# Fitting a nanobody to a mixed polar and apolar surface of DsrE

A surface that mixes charged and hydrophobic groups poses a problem for any binder: covering the hydrophobic side chains also strips water from their polar neighbours, which then need new partners. The site considered here, on the bacterial sulfur reduction protein DsrE, is of this kind. Arginines and glutamates lie among isoleucines, a leucine and a phenylalanine, spread over helices, strands and loops. All structures and binding outcomes described below come from computation, not from measurement.

The target sequence is: MRVLFVVSSNPFSKDYTTIFNLVKELVKRGEVIIFFTGNGAYYTIRPETEELNKLGARLLYCAHSAHQRGIKETLPFFESSSTYNLSRIMLECQKVLSFN

The starting nanobody is: EVQLLESGGGEVQPGGSLRLSCAASGFTFSDYYMSWYRQAPGKQREWVSTINTNGYPYYAESVKGRFTISRDNAKNTLYLQMSSLRAEDTAVYYCAAGDAFNIYFRYDNEESMDYWGQGTLVTVKP

A model of the two together, with the target as the first chain:
């Protein structure tokens, strides 16, 4: 089973604990992809996100969203992507969870 | 033409060290995850280590703390520094490359690799 998280809420929202606990359980059952876009791009410079990578989630972000927010260099385990690729990812995932 | 050419294999005593290299050509090296796999005689090929395009490393549990993967994107070269070698590390070591733009890429999954080298033999004496 492949699960996609679309995260546009910022790192100071209350969503991170929920995202972390869900990912911790879901990686045991299949592939987890997290796509950070909008204000979620700020997660790409937050050191605590390394724990998501260690759990086995693939961490993607919208390059345009990061650029608009002045993010010049992300943490090294984030992979640059686009909203076009997001639409293609959504077609291949069995579950999509949105955090706004 | 894509080429991955491994070197640096040889014989070593237990507890010894070796550094493997993989020279890459024919593709945009910086767009690829680079991996080491190994195959011992009579066994299936197993994942050893992967390094992402930004230099972030992943390791199999059996080699954590003993092996260090690195890359030099300017030289199109992948490295594996092996330390504290044991008899069970004896294998043919393969360089492999997987496209980082593949959204289904898994860093420890052999099926994610597009290109493979021919391998270099590492022998750790009993």
């Amino acid at each position: 089973m492949r699960v996609l998280f679309v995260v546009s809420s910022n790192p100071f929202s209350k969503d991170y604990t929920t995202i972390f606990n869900l990912v911790k359980e879901l990686v045991k059952r299949g592939e987890v992809i997290i796509f950070f876009t909008g204000n979620g791009a700020y997660y790409t410079i937050r050191p605590e996100t390394e724990e998501l990578n260690k759990l086995g989630a693939r961490l993607l972000y919208c390059a345009h969203s990061a650029h608009q927010r002045g993010i010049k260099e992300t943490l090294p385990f984030f992979e640059s992507s686009s909203t076009y690729n997001l639409s293609r990812i959504m077609l291949e995932c069995q579950k999509v969870l949105s955090f706004n | 033409e894509v080429q991955l050419l491994e070197s640096g294999g040889g014989e070593v005593q237990p507890g010894g060290s070796l550094r493997l290299s993989c020279a890459a050509s024919g593709f945009t090296f910086s767009d690829y995850y680079m991996s080491w796999y190994r195959q011992a005689p009579g066994k299936q090929r197993e994942w050893v280590s992967t390094i992402n395009t930004n230099g972030y490393p992943y390791y199999a549990e059996s080699v954590k703390g003993r092996f260090t993967i690195s890359r030099d994107n300017a030289k199109n070269t992948l490295y594996l520094q092996m330390s504290s070698l044991r008899a069970e590390d004896t294998a043919v070591y393969y360089c492999a490359a997987g496209d980082a733009f593949n959204i289904y890429f898994r860093y420890d999954n052999e099926e994610s690799m597009d290109y493979w080298g021919q391998g270099t033999l590492v022998t750790v004496k009993p």

Residues are numbered sequentially along each chain, not by an antibody convention. All three of the binder's complementarity-determining regions (CDRs) meet the target in the starting model. In CDR1, Tyr33 hydrogen-bonds to target Glu79. In CDR2, Asn52 and Asn54 bond to the backbone of target Pro76, while Tyr56 and Tyr58 reach the helix bearing target Asn53. CDR3 offers its backbone to target Arg58 and its side chains to target Arg2, Glu31, Ile89 and Glu92.

Every mutation is in the binder. Each mutant is made from, and compared with, the best design so far, called the working design.

## 1. Asn102→Pro and Tyr104→Phe

This pair of CDR3 mutations is predicted to be tolerated, without gain. Proline keeps the backbone hydrogen bond from position 102 to target Arg58. Phe104 gives up the tyrosine's bond to target Glu92, but stays against target Arg2 and Glu92 and adds target Glu31, Ile33 and Cys93. Wider packing may offset the lost bond. The starting sequence remains the working design.

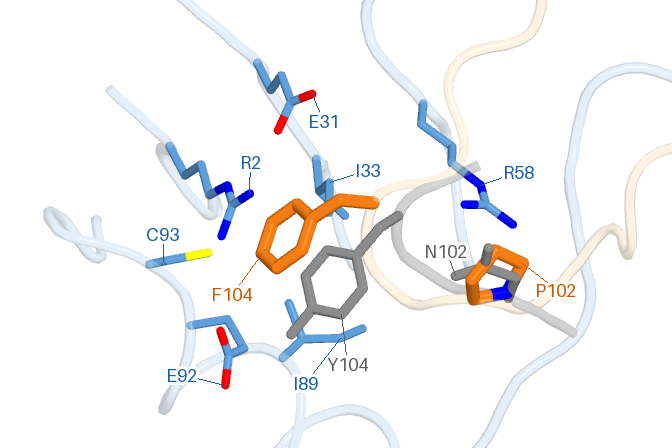
Tyr104→Phe and Asn102→Pro, with old side chains in gray, new ones in orange, and target residues, including Arg2, Arg58 and Glu92, in blue. These views use one predicted model apiece and draw its polar contacts as dashes; only those that persist from model to model count as bonds in the text.

## 2. Asn52→Tyr and Asn102→Asp

The double mutant is predicted to bind more weakly and is set aside. In the working design, Asn52 of CDR2 bonds to the backbone of target Pro76, and the backbone of Asn102 in CDR3 bonds to target Arg58. The mutant cannot be placed reliably on the target, so either the added bulk or the new charge could be responsible.

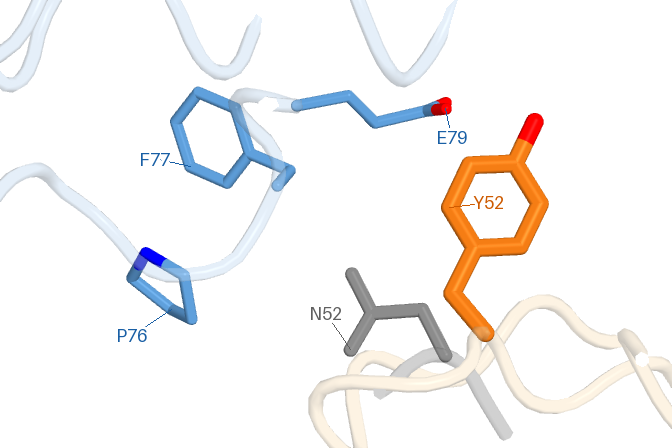
Asn52→Tyr beside target Pro76, Phe77 and Glu79.

## 3. Asn52→Ala and Arg106→Tyr

Together, these CDR2 and CDR3 mutations are computed to be unfavorable. An alanine side chain cannot replace the amide's bond to target Pro76, and tyrosine removes a positive charge that rests against target Glu31. Either loss could matter, but the mutant's geometry is too uncertain to tell. Neither mutation is kept.

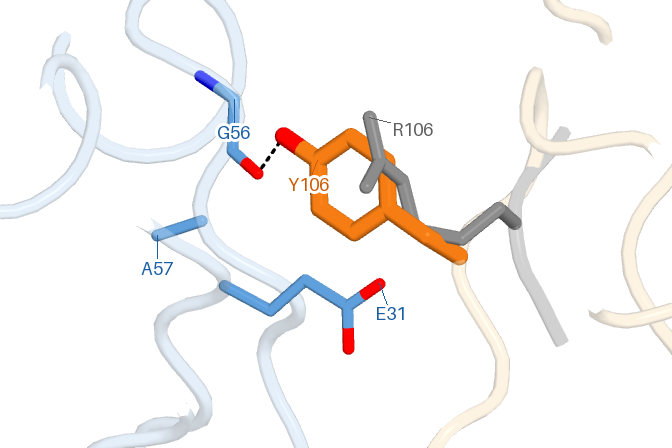
Arg106→Tyr with target Glu31, Gly56 and Ala57.

## 4. Tyr58→Ile and Phe105→Trp

This combination is predicted to be damaging and is dropped. Binder Tyr58, in CDR2, lies against target Asn53 and hydrogen-bonds to it, whereas Phe105, in CDR3, only grazes target Arg58. Isoleucine has no hydroxyl to offer, but without a dependable model of the complex, the larger ring at 105 cannot be excluded as the cause.

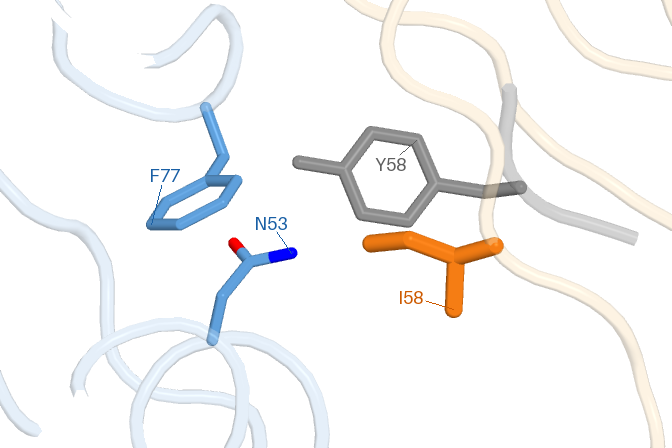
Tyr58→Ile near target Asn53 and Phe77.

## 5. Ile103→Val

Shortening this CDR3 side chain by one carbon is predicted to be tolerated. Valine retains the contact with target Ile89 and adds one with target Glu92. However, its backbone bond to target Arg58 is no longer seen, nor is the bond from binder Tyr104 to target Glu92. Gains and losses appear to cancel, and the working design is unchanged.

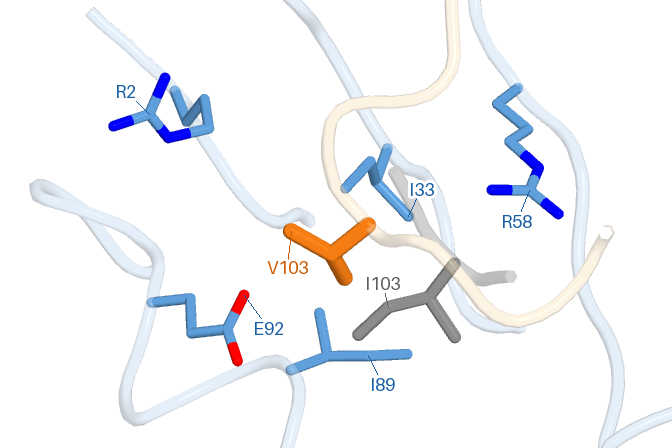
Ile103→Val among target Ile33, Arg58, Ile89 and Glu92.

## 6. Tyr104→Phe and Phe105→Tyr

With these mutations, which in effect move a hydroxyl between adjacent CDR3 rings, the nanobody is predicted to bind more tightly. Phe104 still rests on target Arg2 and Glu92, now without a hydrogen bond, and Tyr105 brushes target Arg58 as lightly as phenylalanine does. The contacts do not explain the gain, and neither mutation can be credited alone. Both enter the working design.

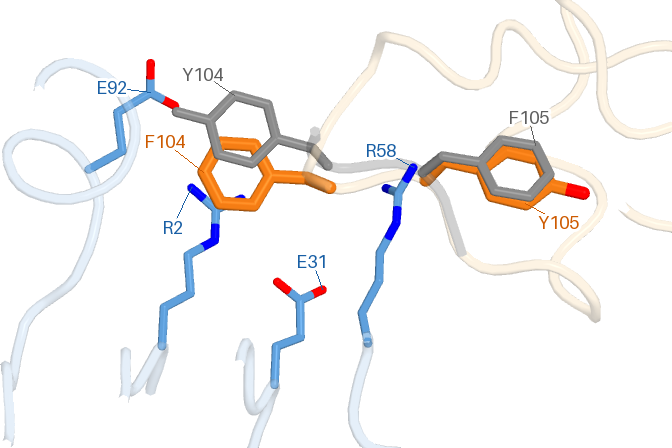
Tyr104→Phe and Phe105→Tyr with target Arg2, Glu31, Arg58 and Glu92.

## 7. Asn54→Tyr

This single CDR2 mutation is predicted to be severely damaging. In the working design, Asn54 sits against target Pro76 and bonds to the backbone of target Pro76 and Phe78; with tyrosine, no reliable binding mode emerges. A compact amide can both donate and accept hydrogen bonds at close range, and probably fits this target loop as a large ring cannot. Asn54 stays.

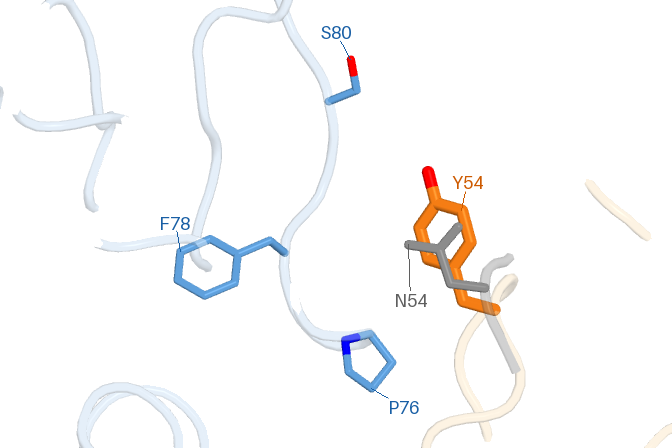
Asn54→Tyr beside target Pro76, Phe78 and Ser80.

## 8. Phe104→Arg

Arginine at this CDR3 position is predicted to be tolerated, but is not adopted. It forms a salt bridge with target Glu92 and loses the ring's contact with target Arg2. Binder Tyr105 now meets target Arg2 and Glu31, and the backbone of binder Phe101 bonds to target Asn85. In apparent exchange, binder Tyr33 releases target Glu79, and binder Tyr56 loses its bond to target Glu50.

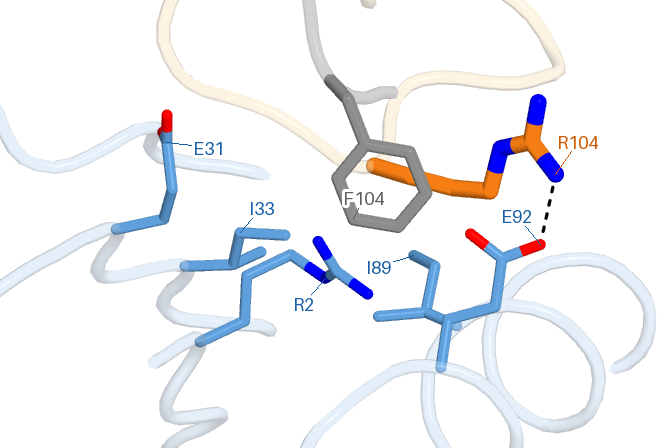
Phe104→Arg with target Arg2, Glu31, Ile33, Ile89 and Glu92.

## 9. Tyr33→Arg and Asn54→Ile

Changing CDR1 and CDR2 in this way is computed to be strongly unfavorable, and the mutant is discarded. Arginine could in principle pair with target Glu79, the partner of binder Tyr33, but an isoleucine side chain cannot bond to the backbone of target Pro76 and Phe78. Loss of that amide would agree with mutant 7, although the uncertain complex leaves each mutation's share unknown.

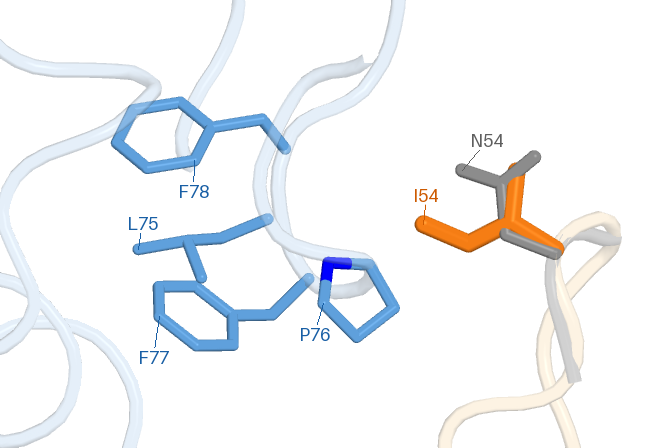
Asn54→Ile, overlaid on the earlier design's pose, with target Leu75, Pro76, Phe77 and Phe78.

## 10. Asn54→Pro and Tyr56→Phe

This CDR2 mutant is predicted to bind far more weakly and is not retained. Besides the Asn54 amide, it lacks the hydroxyl of Tyr56, a residue that bonds to target Glu50 and Asn53 while covering target Pro76 and Phe77. Proline may also distort the binder's loop. These explanations are inferences, since the mutant has no well-defined placement.

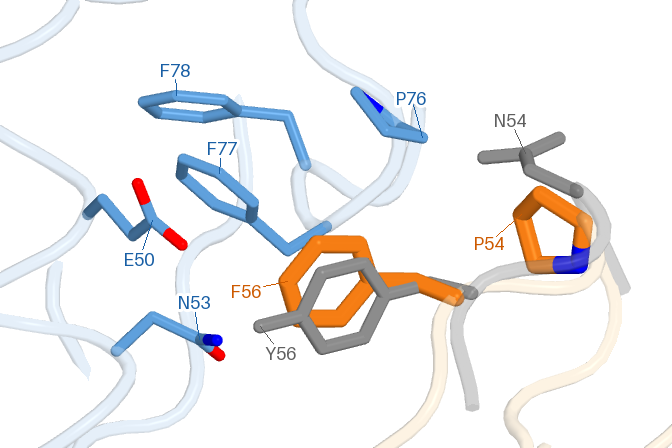
Tyr56→Phe and Asn54→Pro near target Glu50, Asn53, Pro76, Phe77 and Phe78.

## 11. Ile103→Val

Made now alongside binder Phe104 and Tyr105, this mutation is predicted to be advantageous and joins the working design. Where isoleucine contacts target Ile89, valine nestles among target Ile33, Leu60 and Ile89, and the backbone bond to target Arg58 survives. The smaller side chain seems to seat better in this hydrophobic patch. The contrast with mutant 5 suggests that its value depends on its CDR3 neighbours.

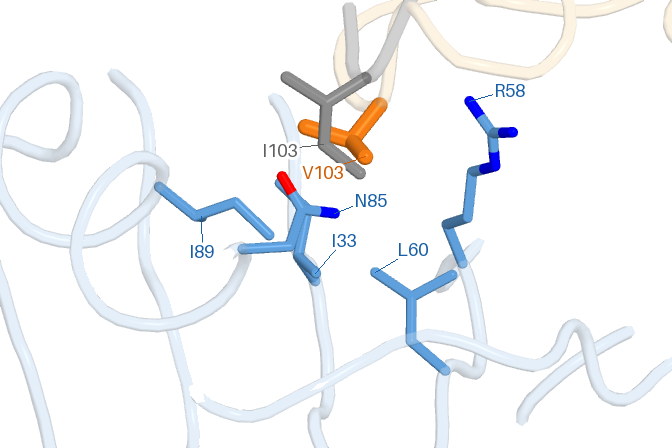
Ile103→Val among target Ile33, Arg58, Leu60, Asn85 and Ile89.

## 12. Tyr33→Trp

Enlarging the CDR1 ring is computed to be favorable. Like tyrosine, tryptophan lies against target Glu79 and hydrogen-bonds to it, but it also reaches target Arg58. The indole plausibly suits both partners, with an NH for the carboxylate and a broad aromatic face for the arginine. Trp33 is carried forward.

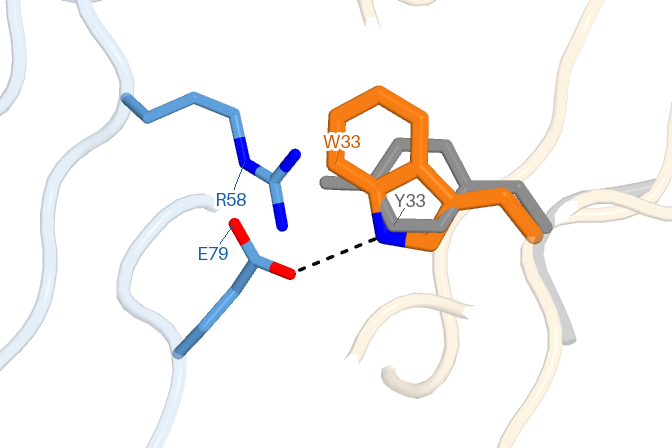
Tyr33→Trp with target Arg58 and Glu79.

## 13. Trp33→Asp and Asn52→Ser

These CDR1 and CDR2 mutations are predicted to be highly damaging and are rejected. Aspartate removes the ring that meets target Arg58 and Glu79, and would bring a negative charge near that glutamate. Serine may be too short to reach the backbone of target Pro76 as asparagine does. No trustworthy structure is available to separate these effects.

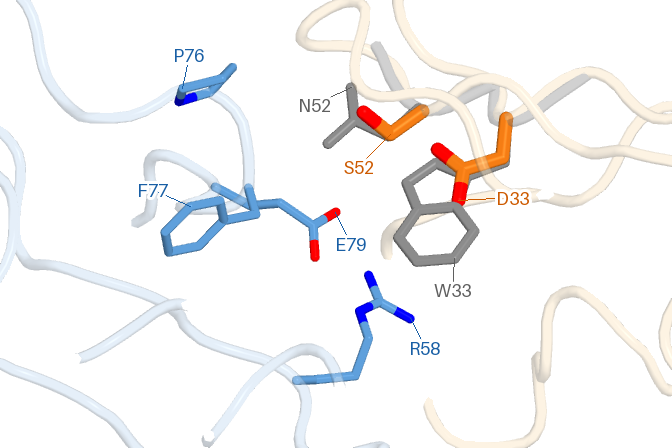
Trp33→Asp and Asn52→Ser, superimposed on the earlier design's pose, with target Arg58, Pro76, Phe77 and Glu79.

## 14. Phe101→Asp

An acid at this CDR3 position is predicted to be tolerated. Phenylalanine leans on target Asn85 and Arg88, whereas aspartate finds no lasting partner. Binder Trp33 also loses its hold on target Glu79, while binder Tyr56 and Tyr107 gain hydrogen bonds to target Lys54, which may compensate. With no net benefit, the working design keeps Phe101.

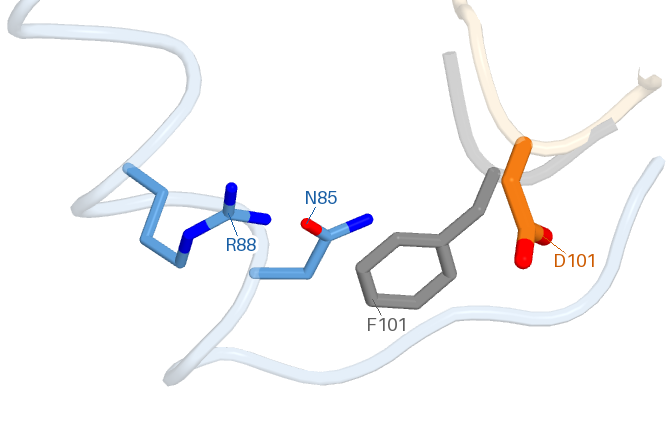
Phe101→Asp beside target Asn85 and Arg88.

## 15. Tyr56→Val and Val103→Glu

This pairing of CDR2 and CDR3 mutations is computed to be very unfavorable. Valine at 56 cannot reproduce the tyrosine's bonds to target Glu50 and Asn53, and glutamate at 103 would put a charge among target Ile33, Leu60 and Ile89. Both are plausible penalties, though the mutant's position on the target is unresolved. The working design stands.

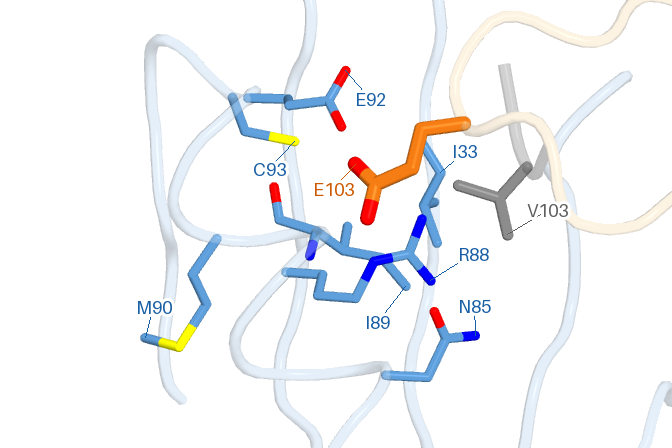
Val103→Glu, placed on the earlier design's pose, with target residues including Ile33, Asn85, Ile89 and Glu92.

## 16. Phe101→Met

Methionine is predicted to be tolerated here, with no advantage, and is not kept. It only skims target Asn85, replacing the ring's fuller contact with target Asn85 and Arg88. Taken with mutant 14, this suggests that the side chain at this CDR3 position contributes relatively little.

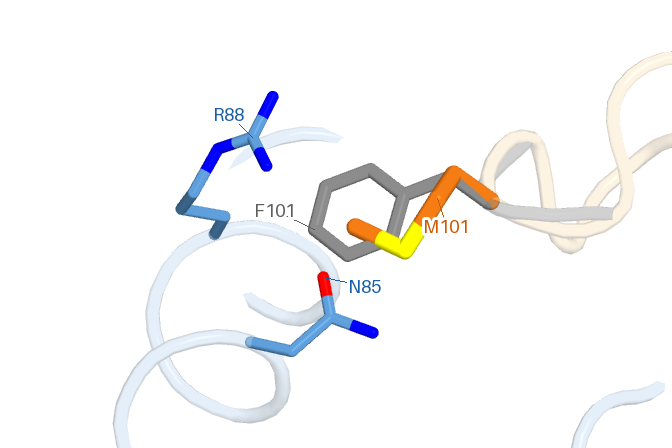
Phe101→Met beside target Asn85 and Arg88.

## 17. Phe104→Met

This CDR3 mutant is predicted to bind much more weakly, so Phe104 remains. The ring spans target Arg2, Ile33, Glu92 and Cys93, of which methionine keeps only Arg2. Binder Arg106 gains contact with target Glu31, but binder Trp33, Phe101 and Val103 part from target Arg58, Arg88 and Leu60, respectively. A flat group may brace the interface here, since tyrosine, phenylalanine and arginine all have one and methionine does not.

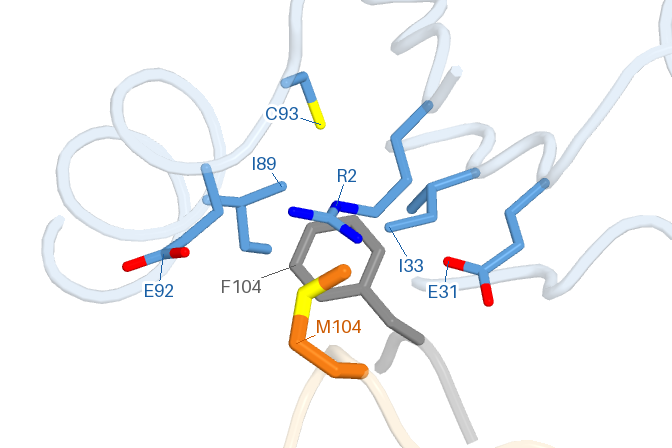
Phe104→Met among target Arg2, Ile33, Glu92 and Cys93.

## 18. Tyr56→Leu and Asn102→Trp

The combination is predicted to be severely damaging and is left behind. In CDR2, leucine lacks both the ring that covers target Pro76 and Phe77 and a polar group for target Glu50 and Asn53. In CDR3, tryptophan might crowd the backbone's approach to target Arg58. The modelled complex is too doubtful to confirm either idea.

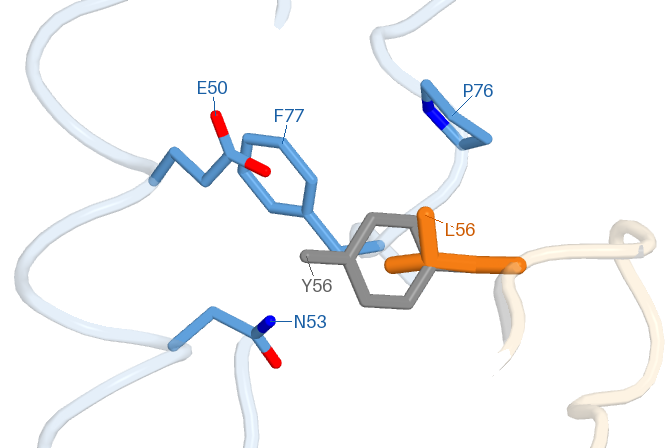
Tyr56→Leu, overlaid on the earlier design's pose, with target Glu50, Asn53, Pro76 and Phe77.

## 19. Ala100→Leu

The larger CDR3 side chain is predicted to be tolerated, but is not adopted. Position 100 bonds to target Arg58 through its backbone, and leucine does so too. Binder Tyr56 and Val103 gain packing with target Glu50 and Arg58, respectively. Perhaps balancing this, binder Trp33 loses its contact with target Arg58 and its bond to target Glu79, and binder Phe101 leaves target Arg88.

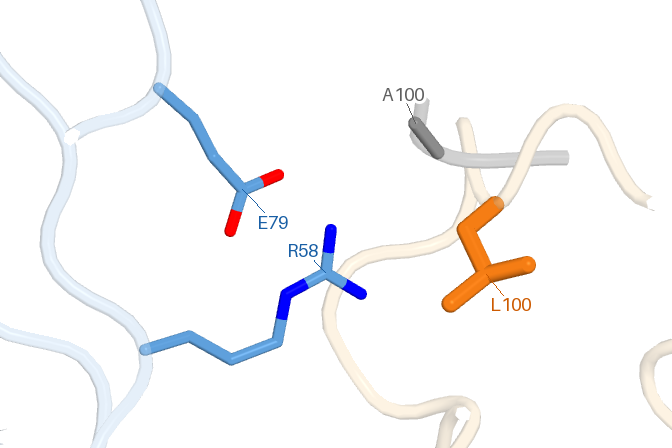
Ala100→Leu near target Arg58 and Glu79.

## The resulting design and the demands of the site

The best design overall carries Tyr33→Trp, Ile103→Val, Tyr104→Phe and Phe105→Tyr. It is predicted to bind far more tightly than the starting nanobody, and its interface is modelled with confidence.

Its sequence is: EVQLLESGGGEVQPGGSLRLSCAASGFTFSDYWMSWYRQAPGKQREWVSTINTNGYPYYAESVKGRFTISRDNAKNTLYLQMSSLRAEDTAVYYCAAGDAFNVFYRYDNEESMDYWGQGTLVTVKP

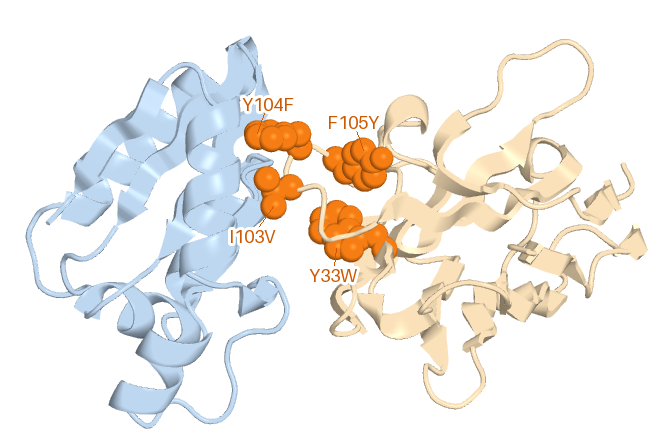
The whole final complex, with the target in pale blue, the binder in pale orange, and side chains that differ from the start as orange spheres.

In CDR2, the predictions favor side chains that hydrogen-bond: asparagines at 52 and 54 for the backbone around target Pro76, and tyrosines at 56 and 58 for the helix bearing target Asn53. The case is firmest for binder Asn54, the only one of these mutated alone. At binder position 33, they favor a large aromatic hydrogen-bond donor, with tryptophan engaging both target Arg58 and Glu79.

In CDR3, they favor a backbone free to bond to target Arg58, a small hydrophobic residue at 103 for target Ile33, Leu60 and Ile89, and a flat side chain at 104. The preferred combination is Val103, Phe104 and Tyr105. Binder positions 100 and 101 accept the substitutions tried, without predicted gain.

The predictions argue against methionine at binder position 104 and against replacing the amides or tyrosines of CDR2. More tentatively, because the evidence comes from double mutants, they also disfavor an acid at binder position 33, next to target Glu79, or at 103, within the hydrophobic patch.